Nanobody variants against a polyketide cyclase

The target was a polyketide cyclase from Actinomycetota: MADRIVETFSVVVNKPADEVFAFISDVNNHAKWSATAYRVEEVSDPSFAAGSTFASYGVSRDSDDKRNDVTVAANEPNSVFSLSSIEDGDTYINTFNLTPEGDGTKVDKVIDMPKPGGPMGMMFAGIFKSVIAPRIAESMDKLKEVVES

The starting nanobody, numbered sequentially along its chain, was: EVQLVESGGGVVQPGGSLRLSCAASGFFFSFYKLYWYRQAAGIERELIASINVRGRTKYVDSVKGRFTISRDNSENTMYLQMNSLRAEDTGLYYCTAPPGRIGDIVIGEPNDYWGQGTLVTVSS

Predicted structure:
């Protein structure tokens, strides 16, 4: 794997950082705003402190092959929450960076993922920017809506 | 709309071969890990093979060495080559494309899409 995609998606949530962080850092909340439905199981530490692990599954738990083993790579209260996983030898990293913005909180979600090799690499990057990135941006709007409601 | 259409099923004698196809549309096929499942009457669906976005394959023990999963991203089609078929391979064969992944975040439609299946009957 020579190349990676690193992209940032931002939203301003009109809530204080501690409230926004508490929502984001509880991984059980992710199904409420993410573009996907998934389950969180086998949580090693319900506080999701750094070093914690959990299993995530899509809409169903059909087999361990659909299981994603996730590690909390960072949990810096009110500031940074980061998740990492390894799937079939490739490392995926999703990081939430929170900074104050007026009376609210700016949330920067950083997606760091492998770029497929071979002849599909350039096509993958184009499809990511034109199709996938807008859906991630929509999920950030959903995060804002859910936290502010 | 997302569609998965299985084909290539039929009646074959033990020891025979079939090649199943899964034609996909309505999503960016190359972004998805793909799976073949089968279901015998009265039994839960069983995962039999998977192929990831990089082409790495996995199989359950009961089909290893007899079945080969493959994908052709230019044709939006996944295949299952089934050799040395046995009576216990009889069932409905389904393909599925769970939403793609970026770490713990799933991309695309939030459903496991399933076709109607293609029937494989192995009988003497």
């Amino acid at each position: 794997m020579a190349d990676r995609i690193v992209e940032t998606f931002s939203v301003v949530v009109n809530k204080p950082a501690d409230e926004v962080f508490a929502f984001i850092s509880d991984v059980n909340n992710h199904a409420k705003w993410s573009a996907t439905a998934y389950r969180v199981e086998e949580v090693s530490d319900p506080s999701f402190a750094a070093g914690s692990t959990f299993a995530s599954y899509g809409v169903s738990r059909d087999s361990d092959d659909k299981r994603n083993d996730v590690t909390v790579a960072a949990n810096e209260p009110n500031s940074v929450f980061s998740l990492s996983s390894i799937e079939d030898g490739d490392t995926y990293i999703n990081t939430f960076n929170l900074t104050p913005e007026g009376d609210g909180t700016k949330v920067d979600k950083v997606i760091d993922m492998p770029k497929p090799g071979g002849p599909m690499g350039m096509m993958f990057a184009g499809i990511f920017k034109s199709v996938i990135a807008p859906r991630i941006a929509e999920s950030m709007d959903k995060l804002k809506e859910v936290v502010e409601s | 709309e997302v569609q998965l259409v299985e084909s290539g099923g039929g009646v074959v004698q033990p020891g025979g071969s079939l090649r199943l196809s899964c034609a996909a549309s309505g999503f960016f096929f190359s972004f998805y890990k793909l799976y073949w499942y089968r279901q015998a009457a009265g039994i839960e669906r069983e995962l039999i093979a998977s192929i990831n976005v990089r082409g790495r394959t996995k199989y359950v023990d009961s089909v290893k060495g007899r079945f080969t999963i493959s994908r052709d991203n230019s044709e939006n089609t996944m295949y299952l080559q089934m050799n040395s078929l046995r009576a216990e391979d009889t069932g409905l064969y389904y393909c599925t494309a769970p939403p793609g992944r970026i770490g713990d975040i799933v991309i695309g439609e939030p459903n496991d899409y399933w076709g109607q299946g293609t029937l494989v009957t192995v009988s003497s």

Nothing was measured in an assay; all structures and effects on binding were a model's predictions.

F28N, applied to the starting template, yielded a binder predicted to be about equivalent. In CDR1, F28 had rested against target I127 and V131, whereas asparagine only grazed I127. Binder K58 also lost its salt bridge to target D65, so these contacts seemed dispensable here. The template kept F28.

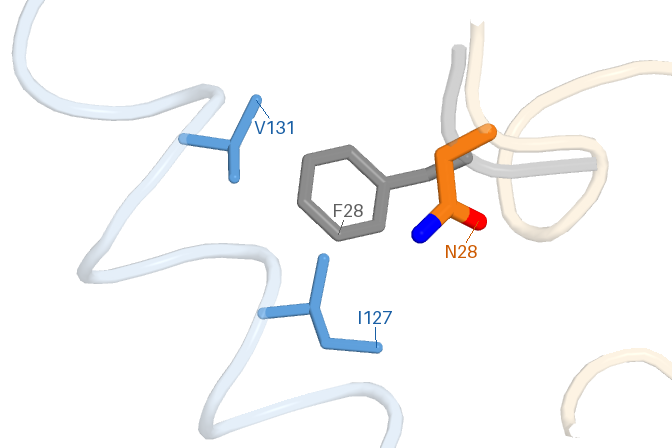
F28N near target I127 and V131, with the old side chain gray, the new one orange and target residues blue. In every panel, a dashed line is a polar contact in that particular model; the text follows the consensus of the predictions, so the two can differ.

The N52P and I107A mutant was expected to bind more weakly than the template. In CDR2, N52 had hydrogen-bonded to target D88, and in CDR3, I107 had lain against target I132. The mutant could not be placed reliably on the target, and neither mutation could be singled out. Both were dropped.

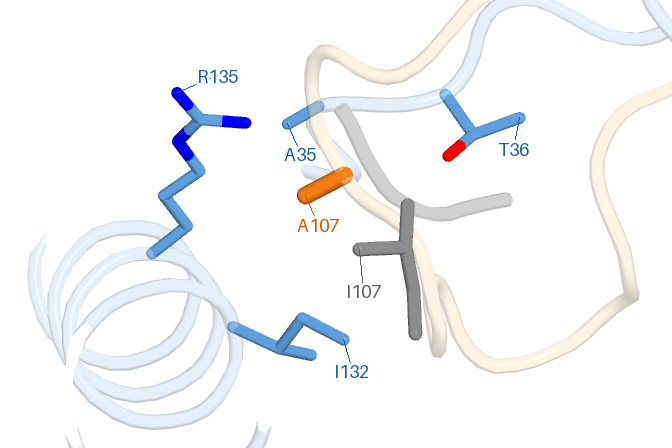
I107A near target A35, T36, I132 and R135.

Swapping in R54H left a weaker predicted binder. In CDR2, R54 had formed a salt bridge with target D90. The histidine mutant gave no trustworthy binding geometry, which left the cause open, and the template stood.

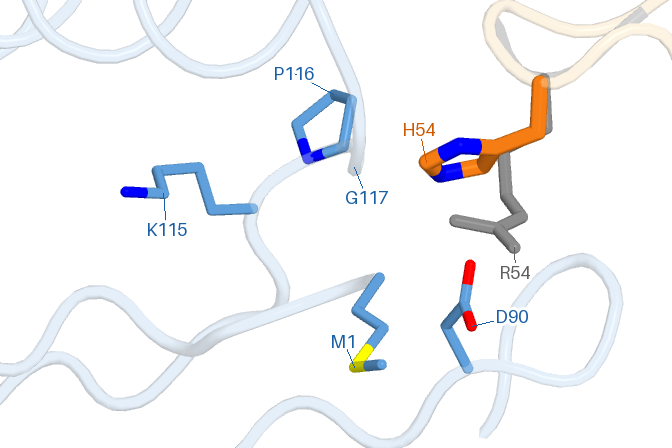
R54H near target D90, K115 and P116.

With R54L, the prediction was better binding. Leucine gave up the salt bridge but still touched target D90 and added P114, K115 and P116, while binder I102 lost a backbone hydrogen bond to target N94. Proline rings offer nonpolar surface, which probably suited leucine. This mutant became the template.

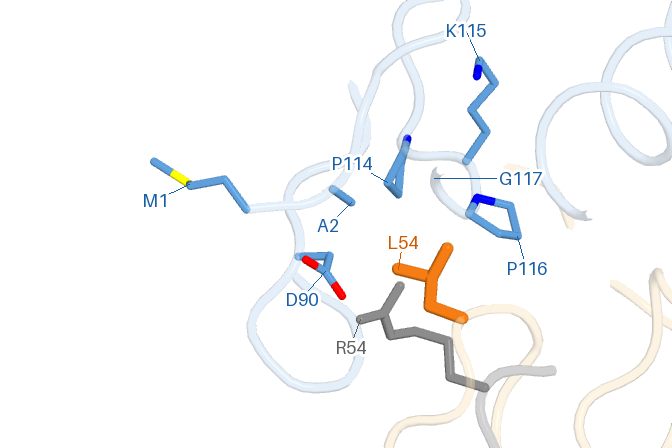
R54L near target D90, P114, K115 and P116.

I105L and D112R, both in CDR3, yielded a binder predicted to match the template. Leucine preserved the contact with target I136. Binder D112 had paired with target K66 while lying near the like-charged D62; arginine merely skimmed target S60, D62 and D64. Losing an attraction and a repulsion together may have balanced out. Neither mutation was kept.

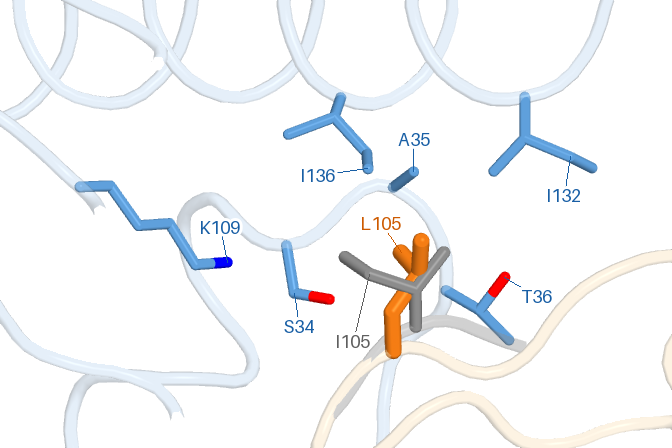
I105L near target K109, I132 and I136.

The V53T and P110E mutant was expected to bind about as tightly as the template. In CDR2, threonine traded valine's packing against target F124 for faint contacts with Y92, P116 and F124. Either residue at CDR3 position 110 only brushed target V59, and binder R101 gained contact with target N68. The template stayed unchanged.

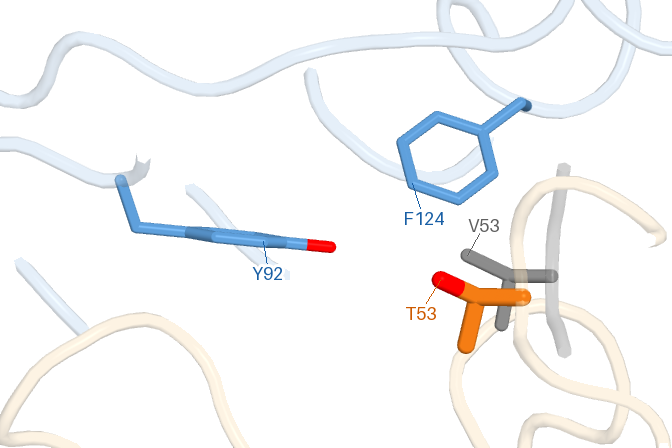
V53T near target Y92 and F124.

Swapping in K33Y weakened predicted binding. The CDR1 lysine had formed a salt bridge with target D88; tyrosine instead leaned on target K66 and hydrogen-bonded to E87. Binder D112 also lost its salt bridge with target K66. A neutral ring was probably a poor substitute for positive charge beside this acidic patch, and K33 stayed.

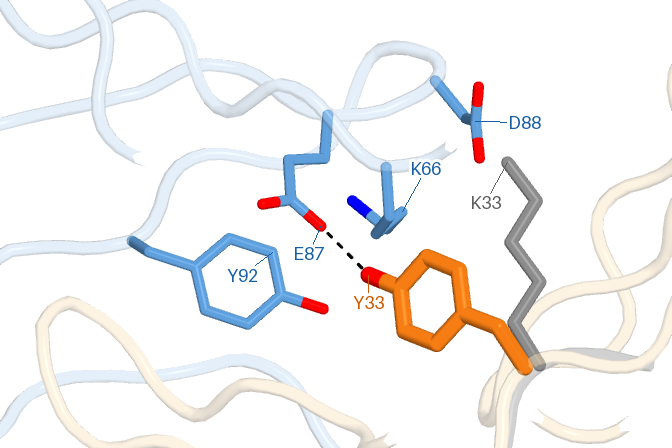
K33Y near target K66, E87 and D88.

For F31V, the computed verdict was better binding. The CDR1 phenylalanine had touched target F124, I127, F128 and I132, while valine sat against V131 and I132. The smaller hydrophobic side chain may have fitted this surface more comfortably, although the contacts alone did not explain the gain. F31V joined R54L in the template.

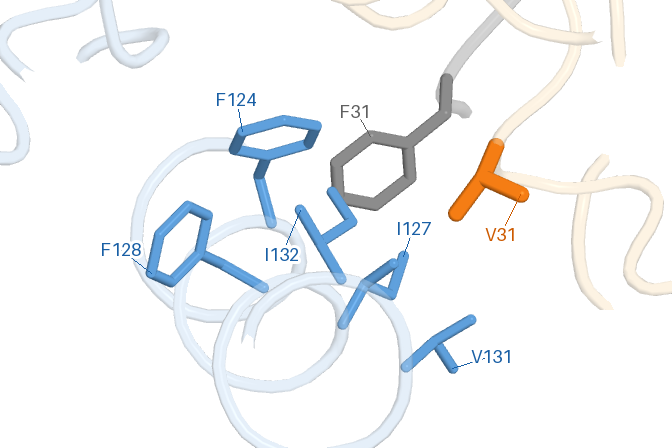
F31V near target F124, I127, F128, V131 and I132.

G108E, applied to this template, yielded a looser predicted binder. The CDR3 glycine had scarcely reached target R135, and the glutamate made a backbone hydrogen bond to it. However, binder K33 lost a salt bridge to target D65, and framework Y37 lost its hold on target D62. Those losses plausibly outweighed the new bond, and G108 stayed.

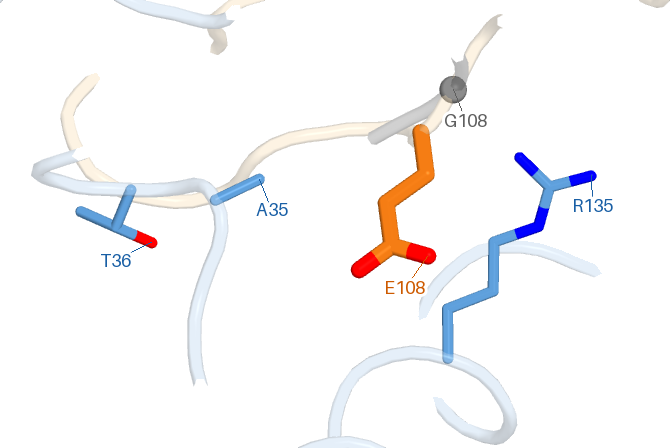
G108E near target A35, T36 and R135.

The CDR3 mutant with P99R and R101Y was expected to bind more weakly. Proline had rested on target V59, whereas the new arginine approached the like-charged target R61. Binder R101 had hydrogen-bonded to the backbone of target S56 and touched N68; tyrosine found no lasting partner. The binder shifted, losing contacts with target D62 and D65. Either mutation could have been responsible, and neither was kept.

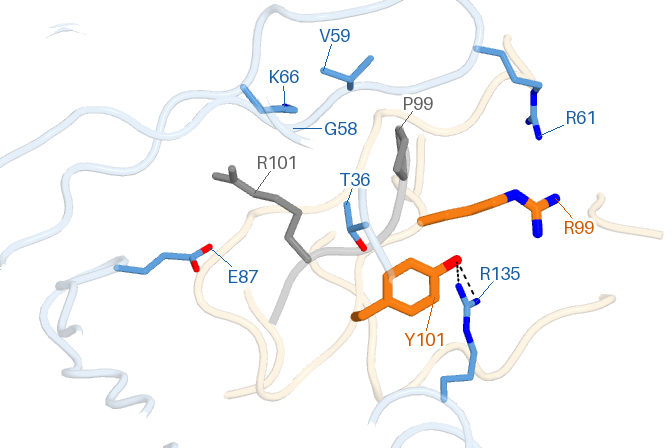
P99R and R101Y near target V59, R61, K66 and E87.

Swapping in E109H left a weaker binder in the prediction. Neither residue at this CDR3 position touched the target consistently. Yet binder K33 lost its salt bridge to target D65, and binder Y35 came away from target D65 and K66, suggesting an indirect effect through loop shape. The template retained E109.

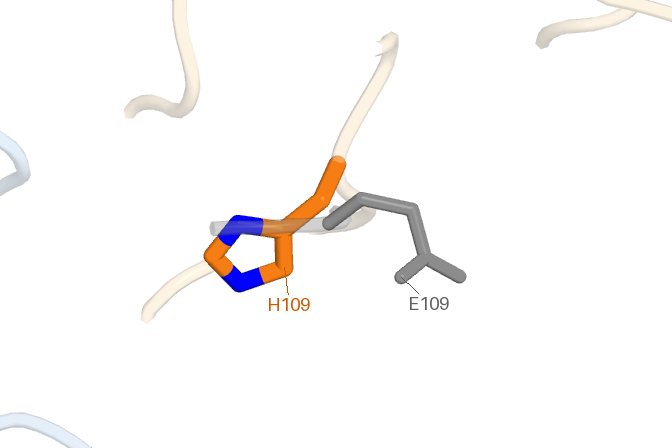
E109H, with the old binder laid onto the new pose and no target residue close enough to draw.

For P99F, the prediction was worse binding. Phenylalanine met target G58 where proline had met V59. Binder P98 and P110 gained contacts, but binder K33, Y35 and S50 all lost interactions with target D65. Proline may have held CDR3 in a useful shape, and it was retained.

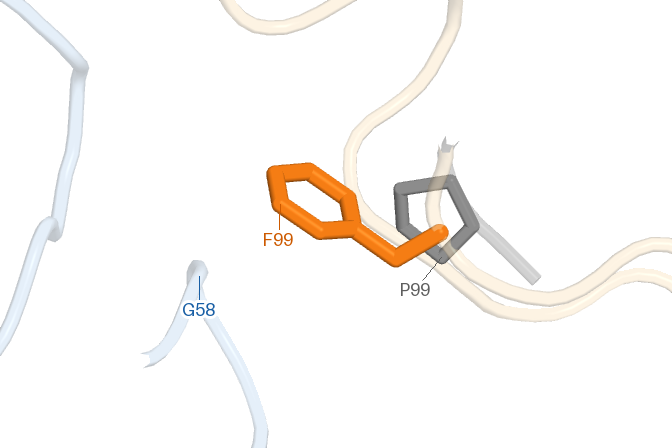
P99F near target G58, with the old binder laid onto the new pose.

F28L and R56S together yielded a far looser predicted binder. Leucine preserved the contact with target V131. In CDR2, R56 had lain against target D88 and formed a salt bridge with D90, both of which serine hardly reached. Contacts with target D65 and I132 also disappeared. The lost charge was a plausible cause, but R56S was never tried alone. Both mutations were dropped.

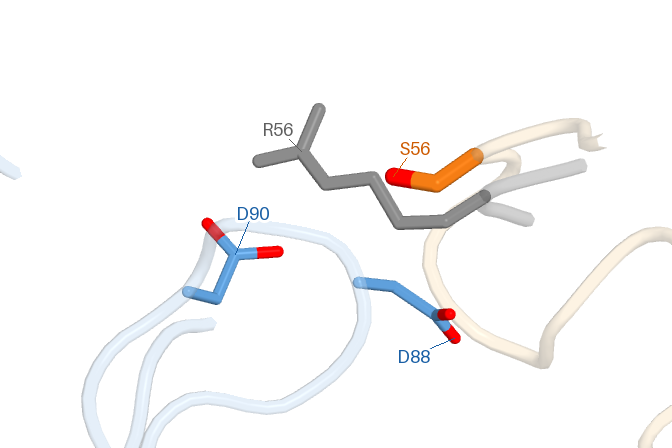
R56S near target D88 and D90.

The D112Y mutant was expected to bind more weakly than the template. Aspartate had hydrogen-bonded to target S60; tyrosine lay against target D62 and hydrogen-bonded to D65. The binder moved, and its K33 and Y37 lost their bonds to those same acidic residues. The ring may have displaced better partners, and D112 stayed.

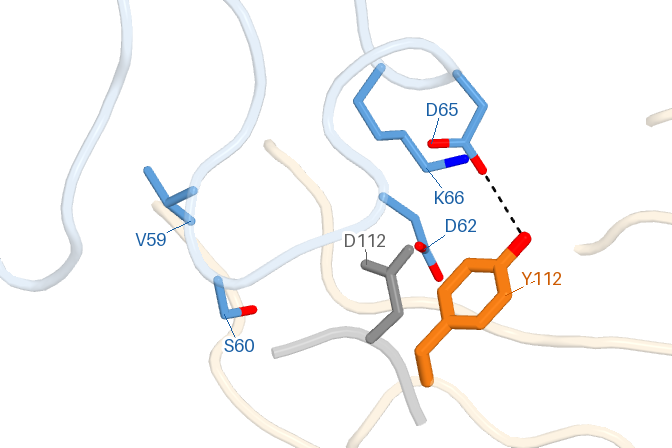
D112Y near target S60, D62 and D65.

Swapping in P98S and V106I, both in CDR3, left a far stronger predicted binder. Serine, like proline, only grazed target K66. Valine had just brushed target S34, whereas isoleucine settled against A35, A37 and Y38 and made a backbone hydrogen bond to R135. Binder K58, D104 and D112 gained contacts, while V31, Y35 and V53 lost some. Fuller packing at 106 may have helped, but so might a freer backbone at 98. Both entered the template.

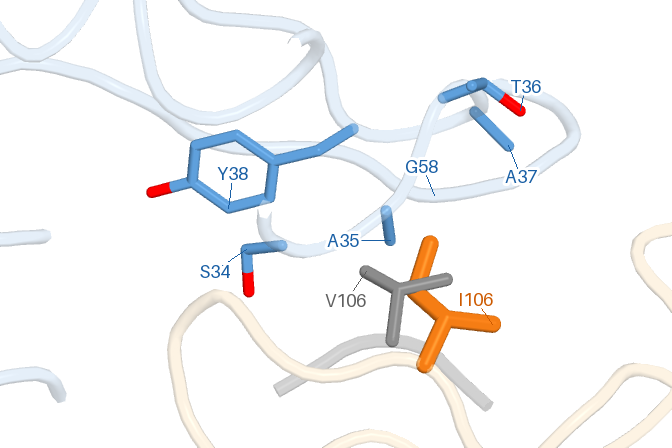
V106I near target S34, A35, A37 and Y38.

With L54Y, computed binding was far worse. Tyrosine kept leucine's contacts with target P114, P116 and F124, added K115 and hydrogen-bonded to the P114 backbone. But the binder shifted, breaking the bonds from its K33 to target D65 and pulling its S30 off target I127. The ring was perhaps too large for the existing fit, and L54 stayed.

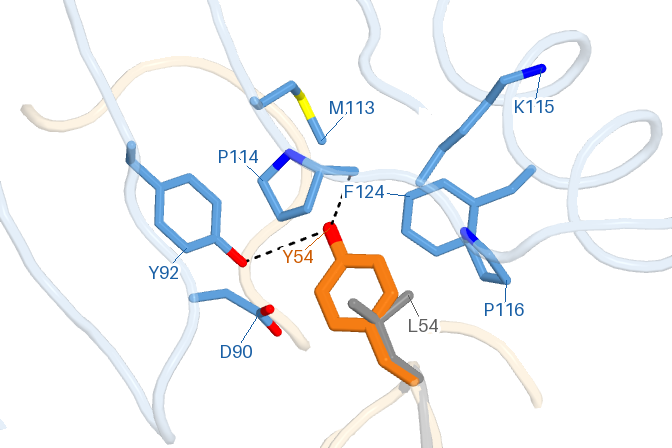
L54Y near target P114, K115, P116 and F124, with the old binder laid onto the new pose.

D104G, applied to the template, yielded a far looser predicted binder. This CDR3 aspartate had hydrogen-bonded to target H30 and S34, touched Y38 and formed a salt bridge with K109. Glycine offered only a backbone hydrogen bond to target E87, and binder S30, K33 and Y37 also lost contacts. Removing the carboxylate probably dismantled a polar anchor, and the mutation was dropped.

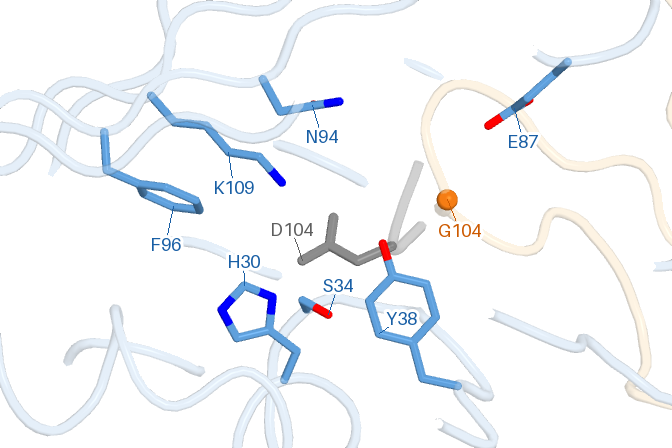
D104G near target H30, S34, Y38, E87 and K109.

The best design carried F31V, R54L, P98S and V106I and was predicted to bind far better than the start: EVQLVESGGGVVQPGGSLRLSCAASGFFFSVYKLYWYRQAAGIERELIASINVLGRTKYVDSVKGRFTISRDNSENTMYLQMNSLRAEDTGLYYCTASPGRIGDIIIGEPNDYWGQGTLVTVSS

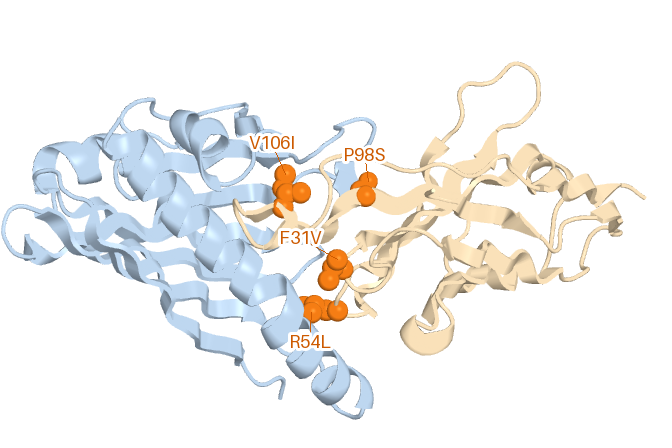
The final complex, with the target pale blue, the binder pale orange and side chains that differ from the start as orange spheres.

The predictions favored a binder whose CDR3 combined polar anchors with aliphatic packing. Binder D104 engaged target H30, S34 and K109, and binder R101 reached target S56. Around them, binder I102, I105 and I107 covered target Y92, M113, I132 and I136, while binder I106, introduced together with S98, lay against target A35, A37 and Y38. Outside CDR3, the preferred binder residues were leucine at 54, against the target's prolines, and a compact valine at 31.

The target's acidic D62, D65 and D88 were best served by positive or hydrogen-bonding partners, supplied by binder K33, K58, Y37, S50 and N52. The predictions disfavored aromatic replacements at binder positions 33, 54, 99 and 112, removal of the D104 side chain, G108E, E109H, and the double mutants that replaced N52, R56 or R101. Many mutants with weaker predicted binding lost the salt bridge from binder K33 to target D65, so new local contacts seemed to help most when that pairing survived.